Target, an acyl carrier protein from Streptomyces: MTTAQPPAHDHPTPQTRETTEAPMTVTQWENELRLLFAEVLGMPDVDADDSFFDLGGHSLLASKLTRRVQEAFGVKVPVRRIYQVPTPATLAAYLHAA

Starting design, an 85-residue minibinder: LRMAIMRRMGEETRPYLERVQPIPEERVRRIFQRVAASEARRRGLPPEEALSPEEKEEIFRRFMIWLRSRFRKELRRRLARRRRR

Predicted complex (target, then binder):
Amino acid sequence: MTTAQPPAHDHPTPQTRETTEAPMTVTQWENELRLLFAEVLGMPDVDADDSFFDLGGHSLLASKLTRRVQEAFGVKVPVRRIYQVPTPATLAAYLHAA
Amino acid sequence: LRMAIMRRMGEETRPYLERVQPIPEERVRRIFQRVAASEARRRGLPPEEALSPEEKEEIFRRFMIWLRSRFRKELRRRLARRRRR
Repeated sequence: MTTAQPPAHDHPTPQTRETTEAPMTVTQWENELRLLFAEVLGMPDVDADDSFFDLGGHSLLASKLTRRVQEAFGVKVPVRRIYQVPTPATLAAYLHAA
Repeated sequence: LRMAIMRRMGEETRPYLERVQPIPEERVRRIFQRVAASEARRRGLPPEEALSPEEKEEIFRRFMIWLRSRFRKELRRRLARRRRR
């Protein structure tokens, strides 16, 4: 008999769960997305408020971006969403809220 | 190789951006040619074999997009510094 525990919400216990999966903060999302934007676009750098499309992004590159996001973080983002939240900051907010 | 060229191009153009000094495209292209050749030599490659002409042109065009975006952003930043009451 083991005391292996699924996440249970019934018991307020002392902090003993060193979480195996910590969610990313908005800032962590933003920083990672700035790096991915730069990589996908082939740019020296990208700021958090730079639009993917103002830096020469288009549908093929947006598809590459979504693949890179899925590879790096395991999150699927439809390409059309990139058009709605086209900056590292806005995409980070979307991913954090999801 | 491509990202090394892009990083150095960003470094080479930073003084112009900081002064909001326009750079003629021909000058940017000369800088690009020098940087690309230098990065190829560091890798032991003849410049013509490191990147095809099509690859060089694509890298250059993407850099120009970035450079224009940075000039536009720096100009907006200076206009935003106008005093308000």

The site on the target combines a largely nonpolar patch (Leu41, Gly42, Met43, Pro44 and Leu55) with acidic loop residues (Asp45, Asp47, Asp49 and Asp50). The binder lays Met3 and Met6 of helix 1, and Phe63, Ile65 and Trp66 of helix 3, against the patch, while its Arg70 and Lys73 form salt bridges with the aspartates. Every structure and outcome here is computed by structure prediction, and no binding has been measured.

Each variant is compared with the reference, the best design up to that point. All replacements are in the binder.

## Variant 1

A37R + R81E + R82A is predicted to bind more tightly than the starting design. None of these positions, in helices 2 and 3, holds a steady contact with the target before or after. Binder Met6 gains packing against target Gly42, but the contacts do not reveal how the replacements help. This variant becomes the reference.

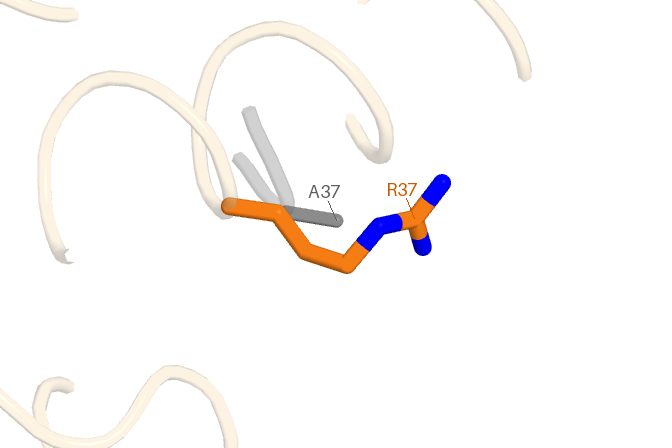
A37R, with no target residue near enough to draw; close-ups show old side chains in gray, new ones in orange and target residues in blue. These views use one predicted model apiece and draw its polar contacts as dashes; only those that persist from model to model count as bonds in the text.

## Variant 2

R62G + R70L + K73L is strongly disfavored by the calculation, which finds no reliable binding arrangement. In the reference, binder Arg62 hydrogen-bonds to the backbone of target Leu41 and rests against Met43, while binder Arg70 and Lys73 pair with the aspartates. Leucine cannot form salt bridges, and glycine both removes a side chain and tends to destabilize helices. Any of these losses could contribute.

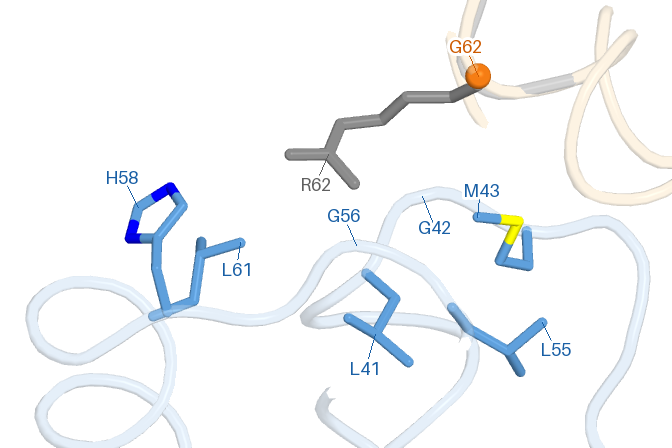
R62G, overlaid on the reference pose, near target Leu41, Met43 and Leu55.

## Variant 3

F63Y + K73D is expected to reduce affinity sharply. Binder Tyr63 lies against target Pro44 just as phenylalanine did. Binder Asp73, however, puts a negative charge beside target Asp47 and Asp50, where lysine formed salt bridges, and binder Arg70 loses its hydrogen bond to the backbone of target Asp45. Repulsion is the likelier cause, although the tyrosine is not tested separately.

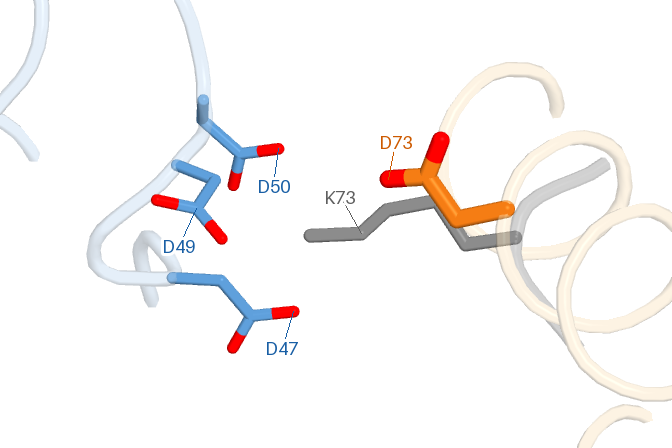
K73D beside target Asp47, Asp49 and Asp50.

## Variant 4

M3Q + R62M + S69E is far inferior by the score. Binder Gln3 gives up methionine's contact with target Gly42. Binder Met62 lies against target Leu41 and Met43 but cannot donate arginine's hydrogen bond. Binder Glu69 packs against target Leu55, which serine only grazed, yet brings its charge close to Asp50. The added packing apparently cannot offset the other changes.

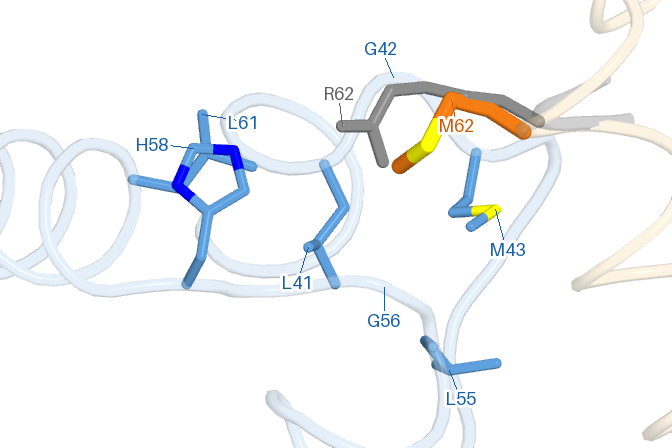
R62M near target Leu41, Gly42 and Met43.

## Variant 5

L45V + S69H is predicted to boost binding. Binder position 45, in a loop, has no lasting target contact with either side chain. In helix 3, His69 reaches farther than serine, hydrogen-bonding to target Asp50 and packing against both Asp50 and Leu55. A ring that can donate a hydrogen bond suits this border between acidic and nonpolar surface, so histidine probably supplies the gain. Both replacements enter the reference.

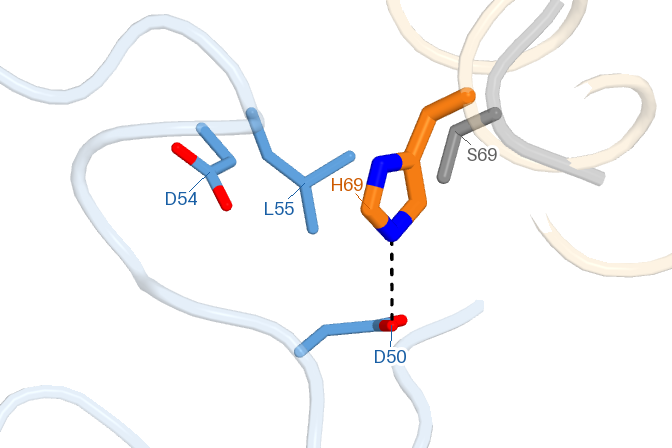
S69H with target Asp50, Asp54 and Leu55.

## Variant 6

With I31R + R78L, the binder is predicted to bind much more weakly. Binder Arg31 in helix 2, unlike isoleucine, reaches the target, hydrogen-bonding to the Gly42 backbone and lying against Met43 and Pro44. Binder position 78 stays out of contact. Meanwhile, binder Met3 and Met6 lose target Gly42, and Met6 also loses Pro44. The new arginine may displace helix 1 from the patch.

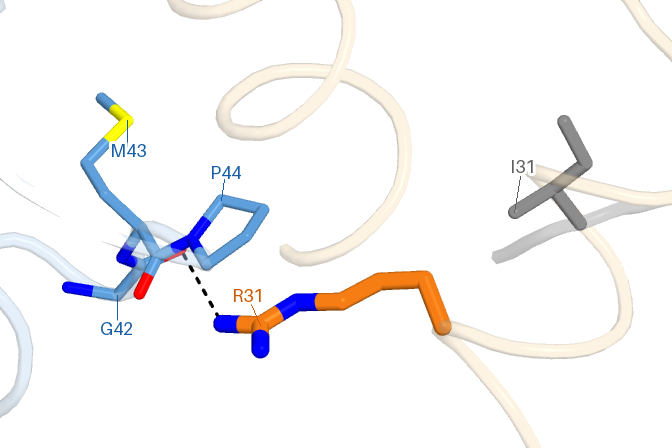
I31R near target Gly42, Met43 and Pro44, with the old binder overlaid on the new pose.

## Variant 7

R70E + K73M is expected to reduce affinity greatly. Binder Glu70 faces target Asp45, Asp47 and Asp50 with a charge like their own, and binder Met73 merely brushes target Asp49 and Asp50. The salt bridges from both positions disappear, and attraction to the acidic loop presumably gives way to repulsion.

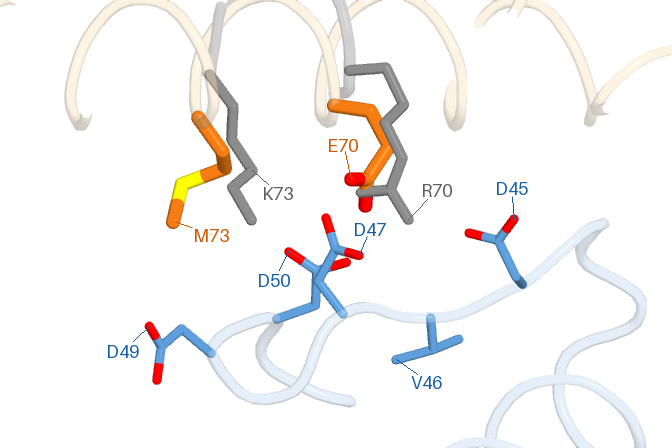
R70E and K73M facing target Asp45, Asp47, Asp49 and Asp50.

## Variant 8

The calculation strongly disfavors E11R + E39L + R41A. These positions in helices 1 and 2 make no steady target contact in either design, yet the interface rearranges. Binder Arg27, Ile31 and Arg62 gain contacts with target Asp45, Pro44 and Gly42, respectively, while binder Met3 and Met6 lose the same packing as in variant 6. The effect seems indirect, perhaps arising from a change in how the helices sit together.

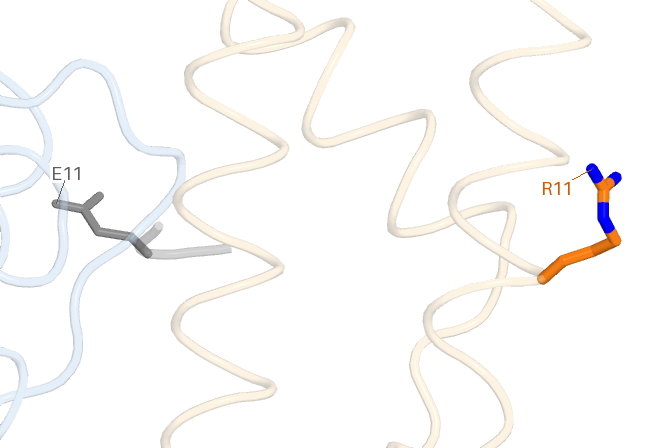
E11R, with the old binder overlaid on the new pose and no target residue close enough to show.

## Variant 9

I65K + R70T + K73H is predicted to diminish binding severely, and no dependable pose emerges. Lysine puts a charge where binder Ile65 packed against target Met43 and Leu55. Threonine at binder position 70 is short and neutral, and histidine at 73 is mostly uncharged, so neither is likely to sustain the salt bridges. Both parts of the interface are disturbed at once.

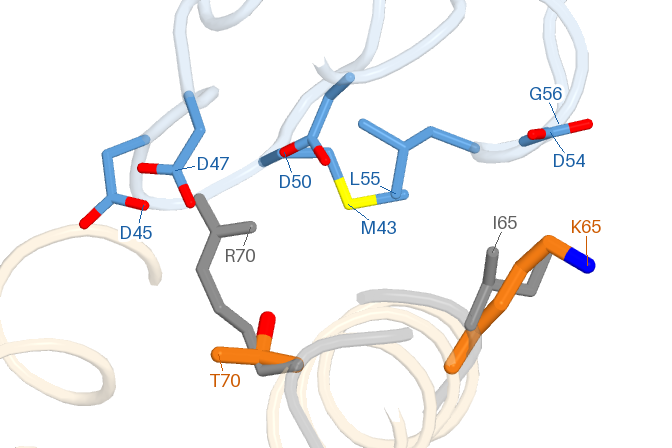
I65K and R70T near target Met43, Leu55, Asp45, Asp47 and Asp50.

## Variant 10

E11R + Y16E + L79R is expected to enhance affinity. None of the three positions contacts the target steadily, before or after. Binder Arg14 in helix 1, however, gains a salt bridge with target Asp45, while binder Arg70 loses its hydrogen bond to that residue's backbone. Removing the nearby Glu11 may free Arg14 to face the target, but E11R also appears in the disfavored variant 8 and cannot be credited alone. All three replacements are carried forward.

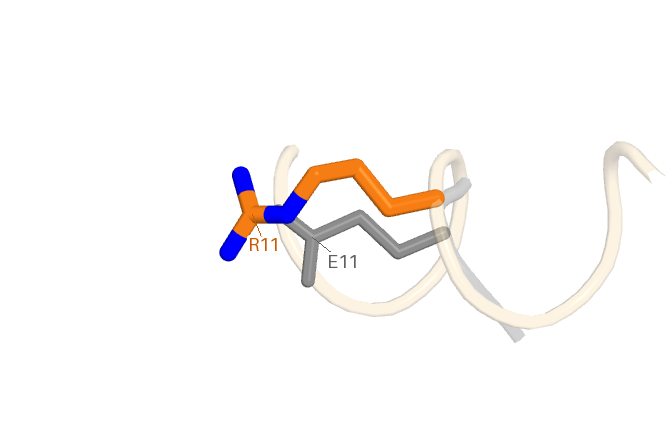
E11R, with no target residue within drawing range.

## Variant 11

P46R + K56Q is inferior by the score. Neither the loop position nor the helix 3 position has a steady target contact in either design. Even so, binder Arg14 loses its salt bridge with target Asp45, and binder Met3 and His69 lose packing against target Glu39 and Asp50, respectively. Removing proline may loosen the scaffold, although the contacts do not establish this.

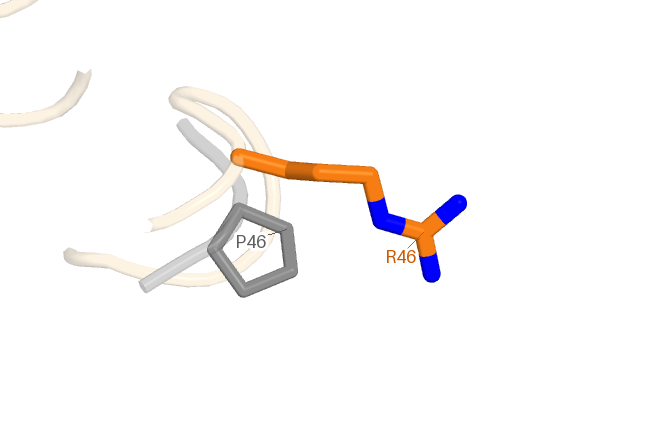
P46R, with no target residue close enough to appear.

## Variant 12

R7K + H69K + K73R is predicted to bind far more weakly, with no trustworthy pose. Binder Arg7 only grazed target Pro44, but binder His69 engaged target Asp50 and Leu55, and binder Lys73 bridged to Asp47, Asp49 and Asp50. All three new side chains are positive, so complementary charge is evidently not enough. The histidine ring or the particular shape of Lys73 may matter too.

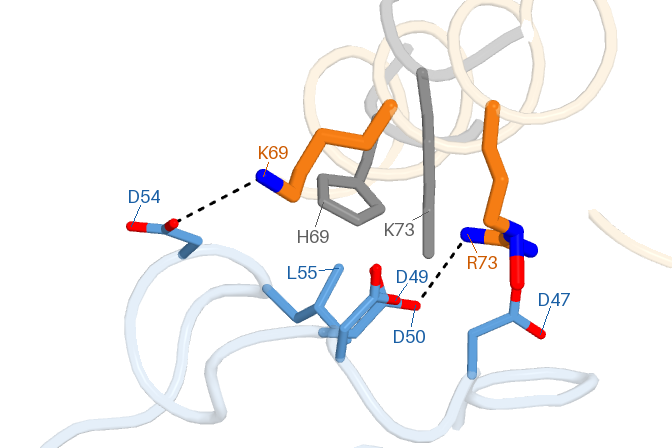
K73R and H69K near target Asp47, Asp49, Asp50 and Leu55.

## Variant 13

W66F + H69E + R70E is heavily disfavored by the calculation and cannot be placed reliably on the target. Binder Trp66 covered target Met43, Pro44 and Asp45 and hydrogen-bonded to Asp45. Phenylalanine is smaller and lacks the indole NH donor. The two glutamates also put negative charge where binder His69 and Arg70 engaged target Asp50, so the cost of losing tryptophan cannot be separated out.

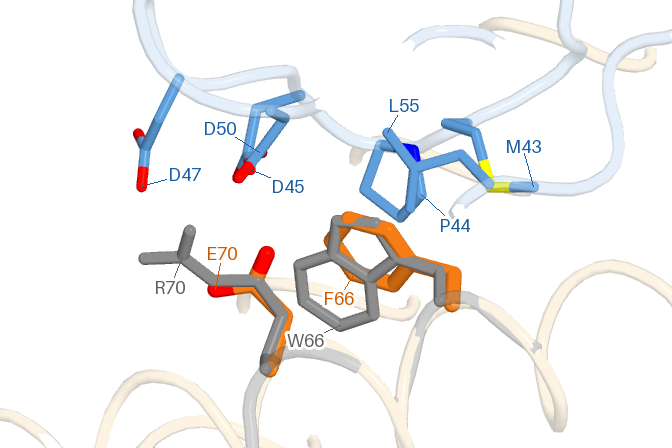
W66F and R70E, overlaid on the reference pose, near target Met43, Pro44, Asp45, Asp47 and Asp50.

## Variant 14

R62N + I65A + R70E is expected to reduce affinity. Binder Asn62 loses the hydrogen bond to target Leu41, binder Ala65 leaves target Leu55 and scarcely reaches Met43, and binder Glu70 again confronts the aspartates. Binder Lys73 trades its salt bridge with target Asp49 for packing against Asp50, which binder His69 loses. The penalty is smaller than in the earlier R70E variants, possibly because Lys73 and Trp66 both remain.

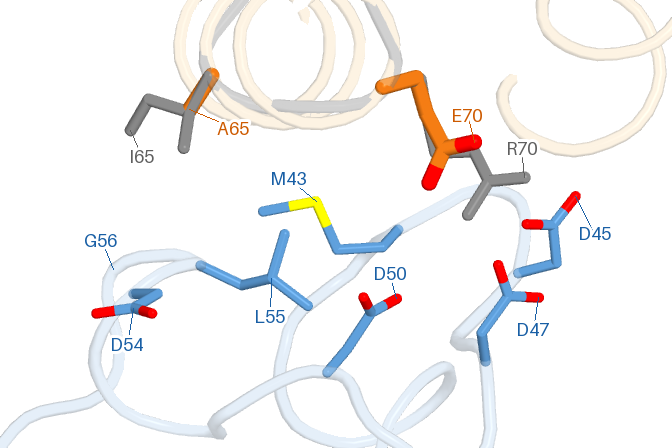
R70E and I65A near target Asp45, Asp47, Asp50, Met43 and Leu55.

## Variant 15

E26D + R41A leaves predicted binding essentially unchanged, and the reference stands. Both positions lie in helix 2 and have no steady target contact with old or new side chains. Since R41A is tolerated here, it is unlikely to explain the result of variant 8 by itself.

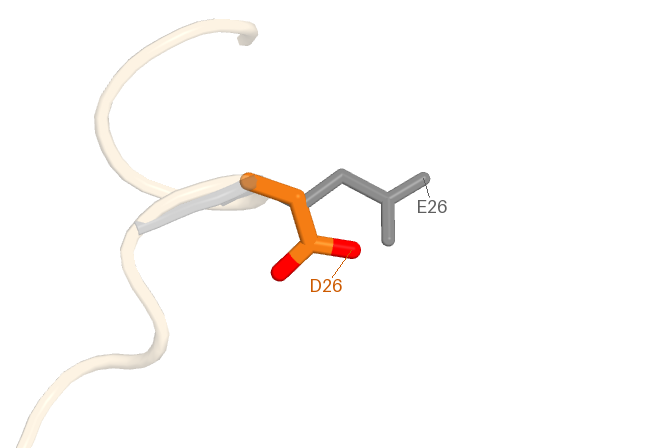
E26D, with no target residue near enough to be drawn.

## Variant 16

S38A + H69S + R78L is far inferior by the score and yields no credible pose. Binder Ser38 and Arg78 had no steady target contacts, whereas His69 engaged target Asp50 and Leu55. The loss fits a useful role for histidine, but earlier designs docked with serine there. The other replacements may contribute, and R78L also occurs in the disfavored variant 6.

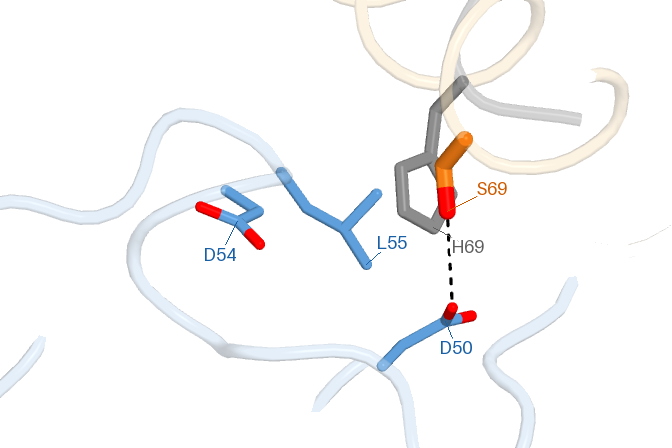
H69S near target Asp50, Asp54 and Leu55.

## Variant 17

R7Y + R14N + R70K is predicted to diminish binding markedly. Binder Lys70 forms salt bridges with target Asp45, Asp47 and Asp50, but binder Asn14 loses the bridge to Asp45 and Tyr7 loses arginine's slight contact with target Pro44. The pose shifts, separating binder Met3 from target Glu39 and Gly42, and binder Met6 from Gly42. Keeping a positive charge at position 70 apparently cannot make up for a loosened helix 1.

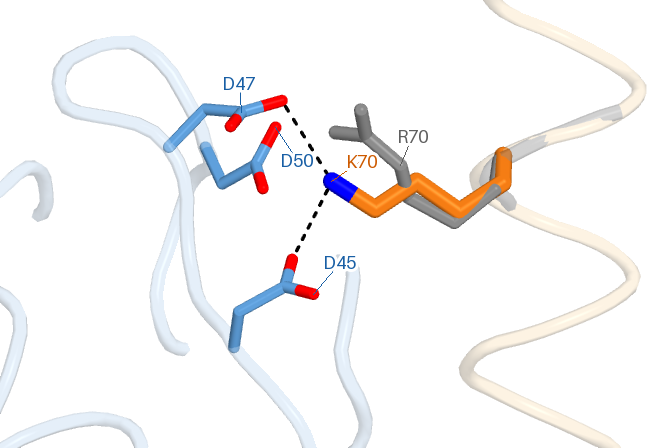
R70K with target Asp45, Asp47 and Asp50.

## The final design

Variant 10 is the best design overall, combining A37R + R81E + R82A, L45V + S69H and E11R + Y16E + L79R. It is predicted to bind much more tightly than the starting design, and its interface is modelled with confidence.

Final sequence: LRMAIMRRMGRETRPELERVQPIPEERVRRIFQRVARSEARRRGVPPEEALSPEEKEEIFRRFMIWLRHRFRKELRRRRAEARRR

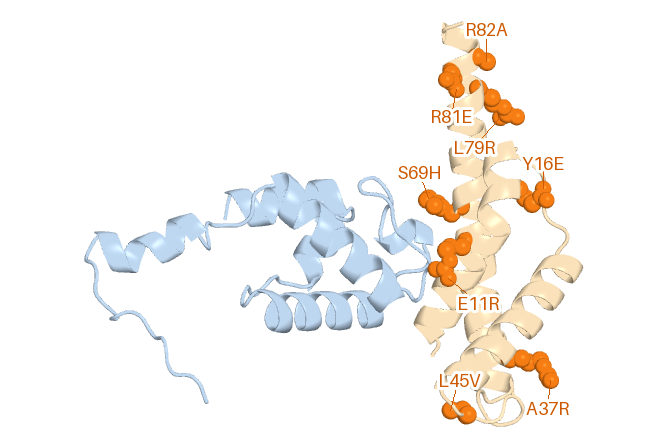
The final complex, with the target in pale blue, the binder in pale orange and side chains that differ from the start as orange spheres.

Because the replacements come in groups, individual roles remain inferences. On the target's nonpolar patch, the predictions favor hydrophobic binder side chains: Met3 and Met6 around target Gly42, Phe63 on Pro44, and Ile65 on Met43 and Leu55. At its edges they favor hydrogen-bond donors, with binder Arg62 reaching the Leu41 backbone, binder Trp66 spanning Met43 to Asp45, and binder His69 joining Asp50 to Leu55. Across the acidic loop they favor positive charge, with binder Arg14 at target Asp45, Arg70 at Asp47 and Asp50, and Lys73 at Asp47, Asp49 and Asp50.

The predictions disfavor designs with acidic residues at binder positions 69, 70 or 73, neutral residues at 70 or 73, or a small or charged residue at 65. They also disfavor changes, even away from the interface, that pull helix 1 off target Gly42 and Pro44.